# Side-chain swaps in a minibinder against a cyanobacterial ferredoxin

The surface covered by this 72-residue minibinder combines a helical face with neighbouring strands and loops. It belongs to the target, a 2Fe-2S ferredoxin from Cyanobacteriota. Every structure and effect described here is predicted, and none is measured.

Target sequence: MSSKQVFVCQYQSCLAQGSAEVLAAFLESSDAEVSIVASGCQGQCNLGPTVRILPDEIWYCRVKPQDVETIVHSHLQEDHPVDRLLHPRFHPSYSTP

Starting binder: SHFKNMGKNYPKFKKLLIKKGFTDEEVAKILVDMIAEAAKAEPEGKIPEAVDLAALKNGVDDEAADIFMEML

Co-folded model of the target and the binder:
């Protein structure tokens, strides 16, 4: 059980793209020990919904509610970030292969 | 301006709504609507007002709305 924090952007652009549903999905899928935080603008809402995982410093973009279970099981439980969702600006090397 | 207690208190919120007769589907819809309205109101400092209105819109009583406020 890591001390990871999940930040789900709820700023206007991310809300318009469905980030409240993404946040709700995290609440349904995650252990109570995972810190789920609704955040304000993270500067990247044009690729929203954005999700940031600390302390890992992993940024996901265009996250849909159906992607949440994959993030929870792969990243939060097994420490394997979900490569297809990585934000290309913050993770250019992860987006290559 | 972060809602930091959501994971901690969501199980309590959901259980209360189920007890009051809402279905799982209705709880999910209510949760999404209340999150969205609280988030829109946060920059204006109007979260309590927004939560009260969203609760009224969704048929959520004060007891459940107070638990939702604890999630924030």
């Amino acid at each position: 059980m890591s001390s990871k924090q999940v930040f789900v952007c709820q700023y206007q652009s991310c809300l318009a793209q469905g980030s409240a549903e993404v946040l709700a999905a995290f609440l349904e899928s995650s252990d109570a020990e995972v810190s789920i935080v609704a955040s304000g603008c993270q500067g990247q809402c044009n690729l929203g919904p954005t999700v940031r995982i600390l302390p890992d410093e992993i940024w996901y973009c265009r996250v849909k509610p159906q992607d949440v279970e994959t993030i929870v099981h792969s990243h939060l439980q097994e420490d394997h970030p979900v490569d297809r969702l990585l934000h290309p600006r913050f993770h250019p090397s992860y987006s290559t292969p | 301006s972060h809602f930091k207690n959501m994971g901690k208190n969501y199980p309590k919120f959901k259980k209360l709504l189920i007890k009051k007769g809402f279905t799982d589907e209705e709880v999910a819809k209510i949760l999404v609507d209340m999150i969205a309205e609280a988030a829109k109101a946060e920059p204006e400092g109007k979260i309590p007002e927004a939560v009260d209105l969203a609760a009224l819109k969704n048929g959520v009583d004060d007891e459940a709305a107070d638990i939702f406020m604890e999630m924030l």

The target's helices contribute L15, A20, E21, L23, A24, L27 and E28, and a strand runs from S35 to A38. The starting binder, our first running best, meets this surface with its opening loop and first two helices.

## M to W at position 6

The binder's M6, in helix 1, rests against target L23 and L27. Does tryptophan improve predicted binding, or is it a liability?

It's a liability, and M6 stays. The variant has no reliable placement on the target, perhaps because the rigid indole cannot fit where flexible methionine does.

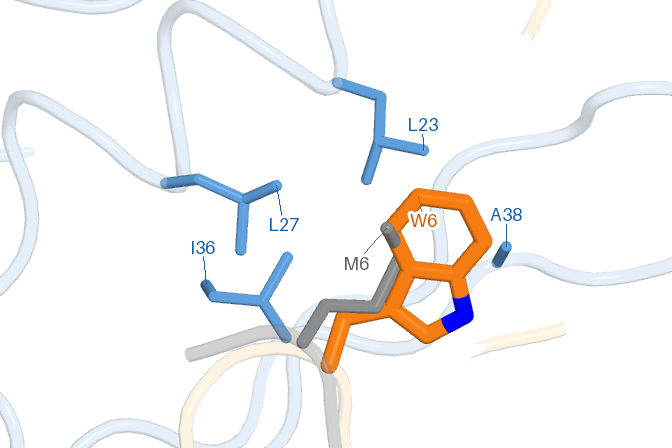
M to W at position 6, with the old side chain gray, the new one orange, and target L23, L27, I36 and A38 blue. Only one of the repeated predictions is pictured each time, with dashes for its possible hydrogen bonds; the discussion ignores those that don't recur across predictions.

## F to K at position 22, A to K at 36, E to D at 49

The binder's A36, in helix 2, grazes target L15 and A20, while its F22 and E49 make no lasting contact. How does predicted binding shift, if at all, with these swaps?

It shifts upward, and this variant becomes the running best. K36 lies against target A20 and forms a salt bridge with E21, while the other two new residues stay out of contact. The charge pair is the likeliest cause, though this variant does not isolate it.

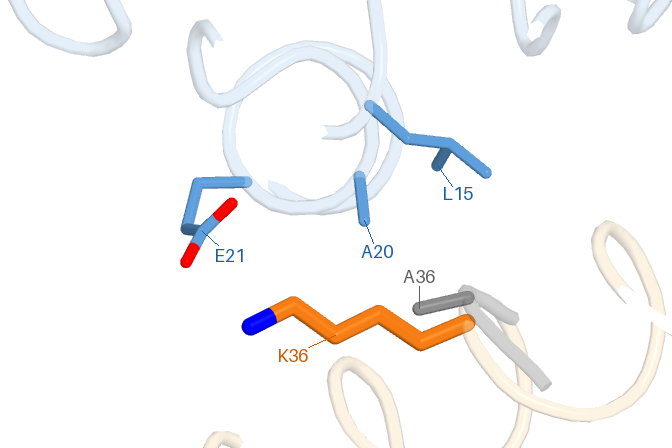
A to K at position 36, beside target L15, A20 and E21.

## F to L at position 3, K to I at 8, I to Q at 35

The binder's F3 sits on target A38, its K8 brushes A32, and its I35 covers A20 and L23. With these swaps, would the binder be expected to hold on more firmly?

No, far less firmly, and no dependable bound arrangement emerges. Polar glutamine on a nonpolar patch is a plausible culprit, but the other swaps may contribute.

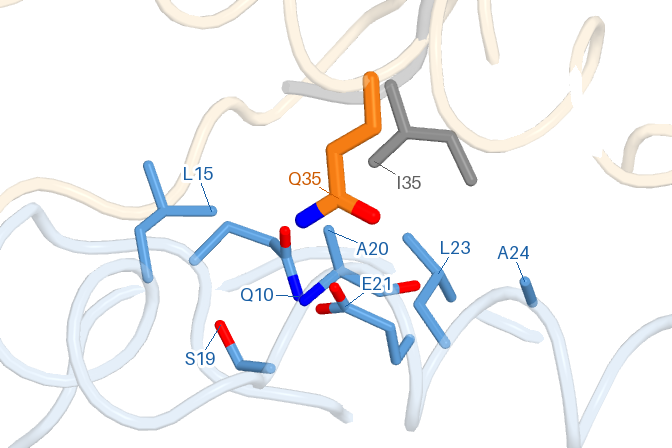
I to Q at position 35, overlaid on the earlier pose near target A20, L23 and A24.

## L to Q at position 31

The binder's L31, in helix 2, nestles against target A24 and L27. Does glutamine help predicted binding or hurt it?

It hurts badly, leaving the binder's placement uncertain. Those target side chains offer an amide no hydrogen bonds, so burying one there is probably costly.

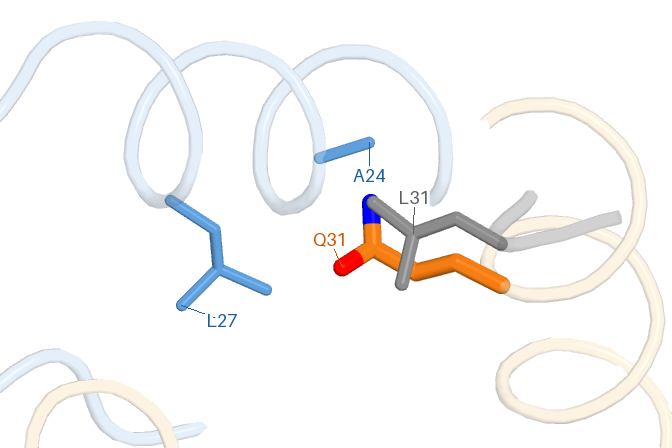
L to Q at position 31, beside target A24 and L27.

## K to Y at position 14, K to Q at 40

The binder's K14 forms a salt bridge with target E28, and its K40 just reaches L15. Which way, if any, does predicted binding move when both lysines are replaced?

It moves sharply downward, with no trustworthy docking. Losing the positive partner for target E28 may explain this, although the two swaps cannot be separated.

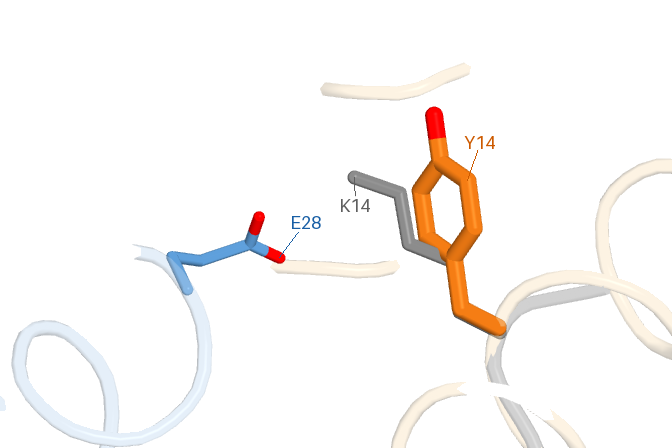
K to Y at position 14, overlaid on the earlier pose beside target E28.

## F to L at position 3, L to W at 31

The binder's F3 meets target A38 from the opening loop, and its L31 meets A24 and L27. Would a smaller side chain at the first site and a larger one at the second tighten the modelled hold?

No, it is far looser, and the complex is poorly defined. Tryptophan may crowd the target helix, leucine may fill too little space by the strand, or both.

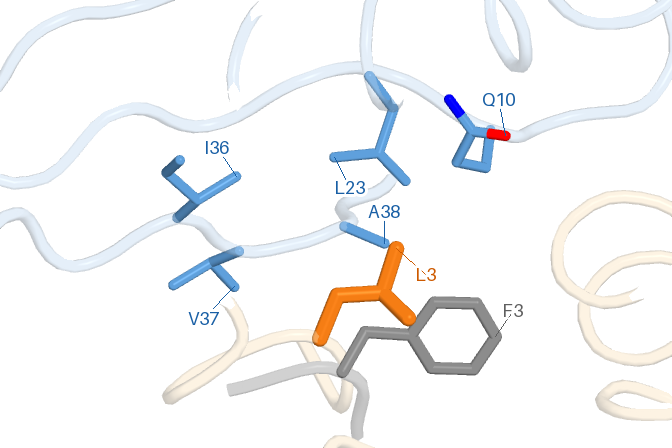
F to L at position 3, overlaid on the earlier pose near target I36, V37 and A38.

## Y to I at position 10

The binder's Y10, in helix 1, leans on target L27 and hydrogen-bonds to E28. Is isoleucine an asset to predicted binding, or a liability?

It's a serious liability, with no convincing bound position. Isoleucine is shorter and has no hydroxyl, so it probably cannot serve both the nonpolar and the acidic neighbour.

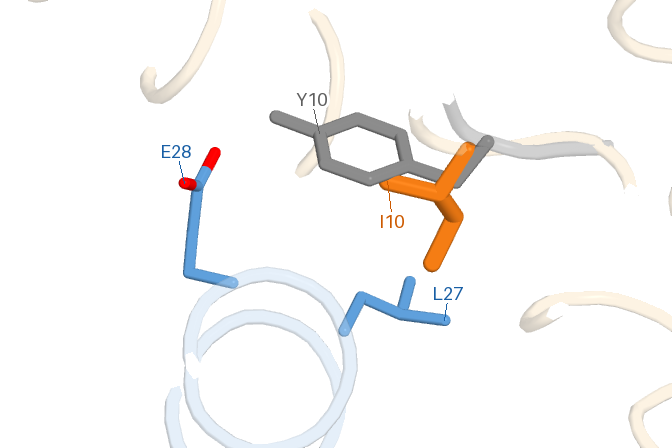
Y to I at position 10, overlaid on the earlier pose beside target L27 and E28.

## M to S at position 6, P to V at 11

The binder's M6 contacts target L23 and L27, while its P11 skims A32. How does computed binding respond to this pair of swaps?

It hardly shifts, so the running best stands. S6 touches target I36 and hydrogen-bonds to its backbone, while V11 makes no regular contact. The binder loses F3's packing on target A38, along with Y10's hydrogen bond and K14's salt bridge to target E28. The new strand contact may offset those losses.

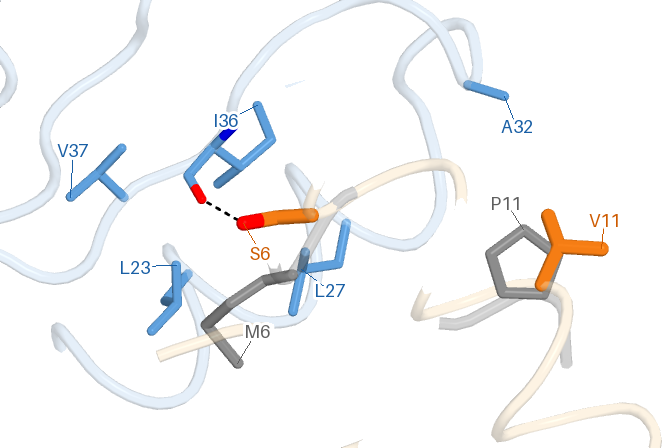
M to S at position 6 and P to V at 11, near target L23, L27, A32 and I36.

## G to L at position 7

The binder's G7, in helix 1, makes only glancing contact with target L27, A32, V34 and I36. With leucine here, would the predicted grip be firmer?

Yes, much firmer, and L7 joins the running best. It presses against target L27 and I36, apparently filling a gap between helix and strand. The binder's N5 now lies on target S35 and hydrogen-bonds to the I36 backbone, while its F3 moves from A38 to V37.

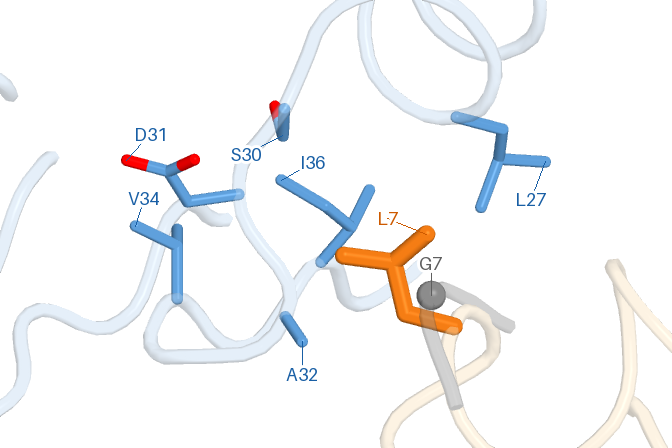
G to L at position 7, among target L27, S30, A32, V34 and I36.

## A to L at position 39

The binder's A39, in helix 2, sits against target L15. Does leucine strengthen predicted binding or weaken it?

It weakens it greatly, and no reliable complex results. The helix probably passes so close to the target that little more than a methyl group fits.

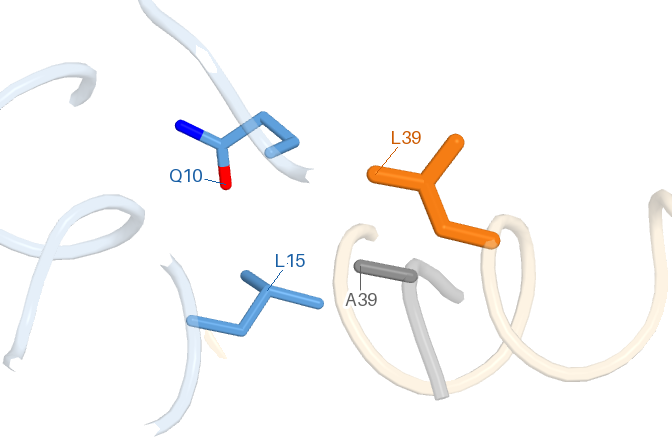
A to L at position 39, beside target Q10 and L15.

## K to H at position 4, I to K at 18

The binder's K4 lightly brushes target I36 and V37, and its I18, in helix 1, has no consistent partner on the target. Where does predicted binding go with these swaps?

It goes up, and both are carried forward. H4 brushes the same residues and K18 makes no lasting contact, so the contacts do not explain the gain.

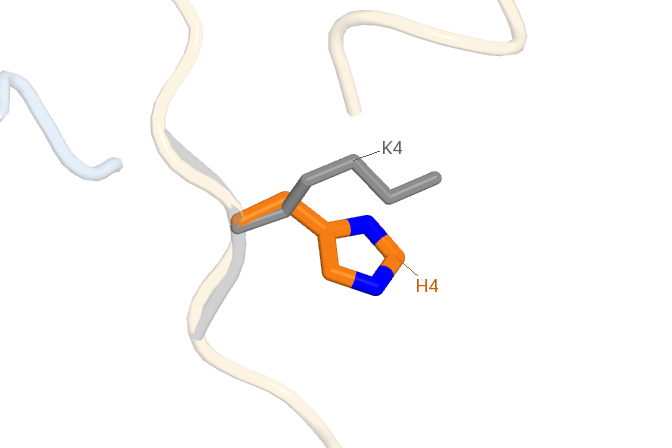
K to H at position 4, with no target residue near enough to draw.

## I to F at position 35, K to V at 36

The binder's I35 covers target A20, L23 and A24, while its K36 touches A20 and pairs with E21. Would this variant be expected to hold the target more tightly?

No, much less tightly, with its placement unresolved. The ring may be too bulky and valine cannot form the salt bridge, so either swap could be responsible.

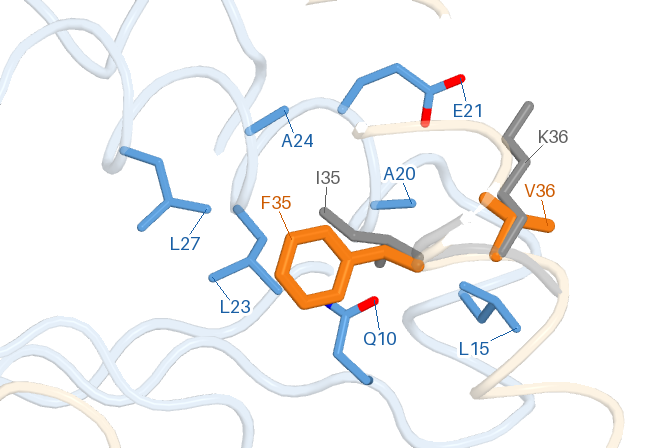
I to F at position 35 and K to V at 36, overlaid on the earlier pose near target A20, E21, L23 and A24.

## L to F at position 7

In the running best, L7 contacts target L27, S30 and I36. Does phenylalanine improve modelled binding, or set it back?

It's a large setback. Of those partners F7 keeps only I36, and the binder's N5 loses its hold on the strand. The flat ring seems to fit poorly, disturbing the adjacent loop.

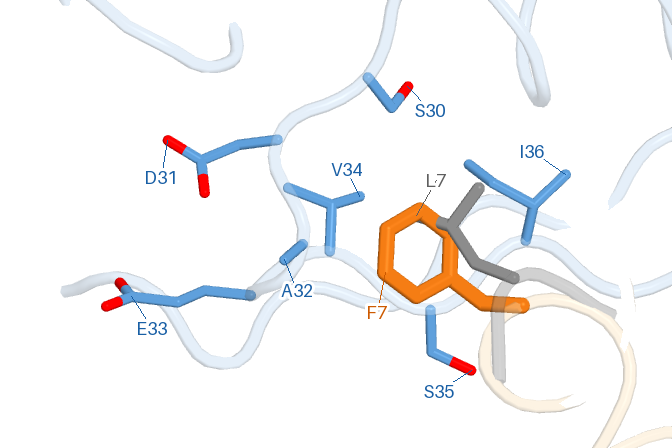
L to F at position 7, beside the target stretch from S30 to I36.

## N to Q at position 5, K to R at 40

The binder's N5 lies on target S35 and bonds to the I36 backbone, while its K40 grazes L15. How does predicted binding shift, if at all?

It shifts far downward. Neither new residue keeps a stable contact, and the binder's L7 loses target S30, although its V32 gains A20. Glutamine's extra carbon may misplace the amide, but arginine could share the blame.

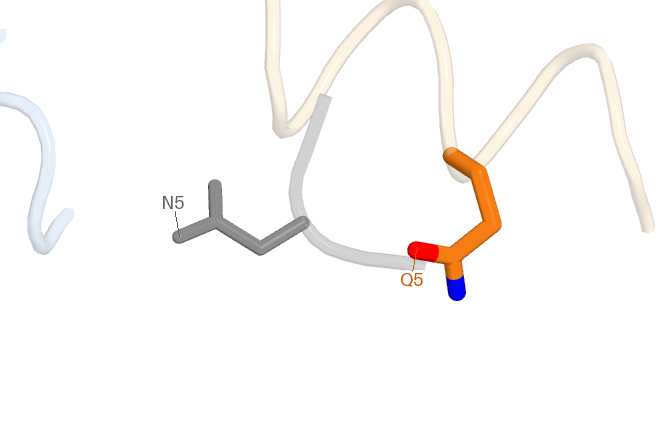
N to Q at position 5, with the old binder overlaid on the new pose and no target residue near enough to draw.

## K to A at position 36

The binder's K36 rests on target A20 and pairs with E21. With the original alanine restored, would the predicted hold be firmer?

No, far weaker, and the binder finds no dependable seat. This lone swap suggests that lysine's reach and charge matter. The starting design docks with alanine here, so the size of the penalty probably depends on the other changes.

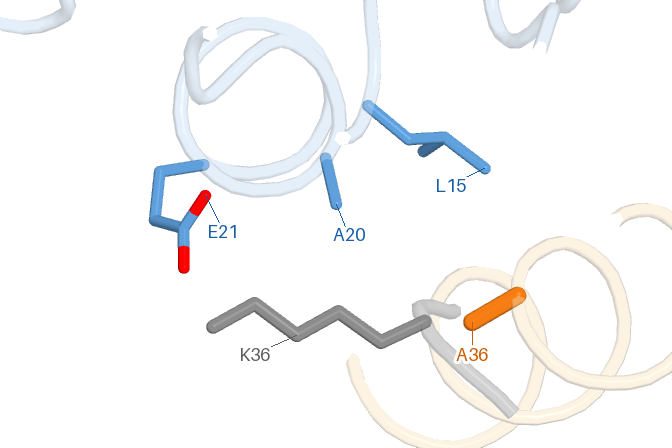
K to A at position 36, beside target L15, A20 and E21.

## L to V at position 7, I to V at 35

The binder's L7 meets target L27, S30 and I36, and its I35 meets A20, L23 and A24. Do two valines benefit predicted binding, or cost it?

They cost it heavily. V7 contacts target A32 instead, and V35 contacts Q10, A20 and L23. The binder's V32 gains target A20, but its L31 loses L27 and its A39 loses L15. The shorter side chains may together let the helices settle differently.

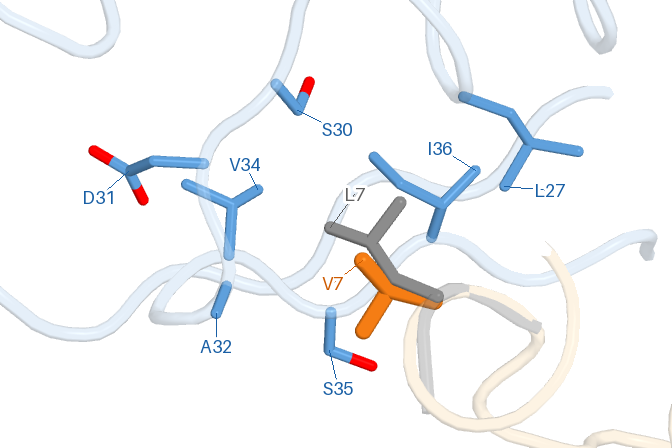
L to V at position 7, near target L27, S30, A32 and I36.

## M to F at position 6, K to R at 36

The binder's M6 touches target L23 and L27 and shares a backbone hydrogen bond with I36, while its K36 engages A20 and E21. Which way does computed binding move?

It falls steeply, with no credible docking. As with tryptophan, a ring at position 6 may fit badly, though arginine's different shape could also matter.

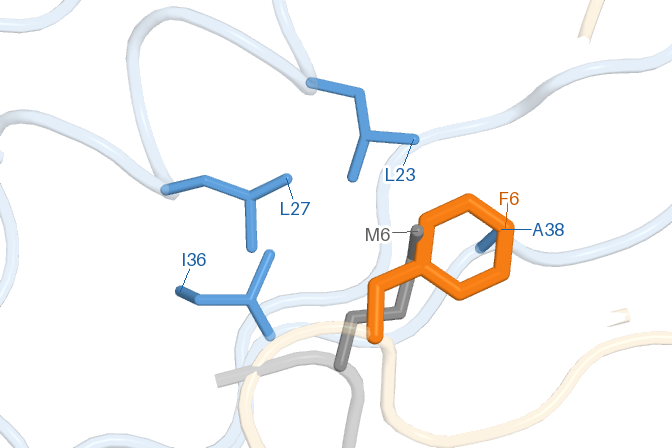
M to F at position 6, near target L23, L27, I36 and A38.

## The resulting design and what the target favors

The best design overall carries K to H at position 4, G to L at 7, I to K at 18, F to K at 22, A to K at 36 and E to D at 49. It is predicted to bind far better than the starting binder, with a confidently modelled interface.

Final binder: SHFHNMLKNYPKFKKLLKKKGKTDEEVAKILVDMIKEAAKAEPEGKIPDAVDLAALKNGVDDEAADIFMEML

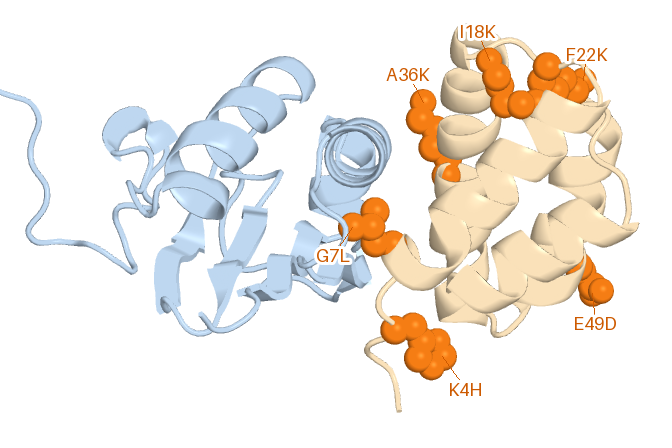
The whole final complex, with the target pale blue, the binder pale orange and the changed side chains as orange spheres.

The predictions favor a closely fitted nonpolar core. Binder M6, L7, L31 and I35 together cover target A20, L23, A24 and L27, and leucine at position 7, the clearest single gain, also reaches I36. Beside target L15, binder position 39 does better with alanine than with leucine.

Around that core, they favor polar partners of the right reach: binder Y10 and K14 for target E28, binder K36 for target E21, and binder N5 for the backbone of target I36, with the binder's F3 resting on the same strand.

They disfavor tryptophan at binder position 6, phenylalanine at 7, isoleucine at 10, glutamine at 31 and alanine at 36. Replacing F3, N5, K14 or I35 also looks risky, though that evidence comes only from combined swaps. Added bulk is predicted to pay where there seems to be a gap to fill, and is best avoided where the binder already sits snugly.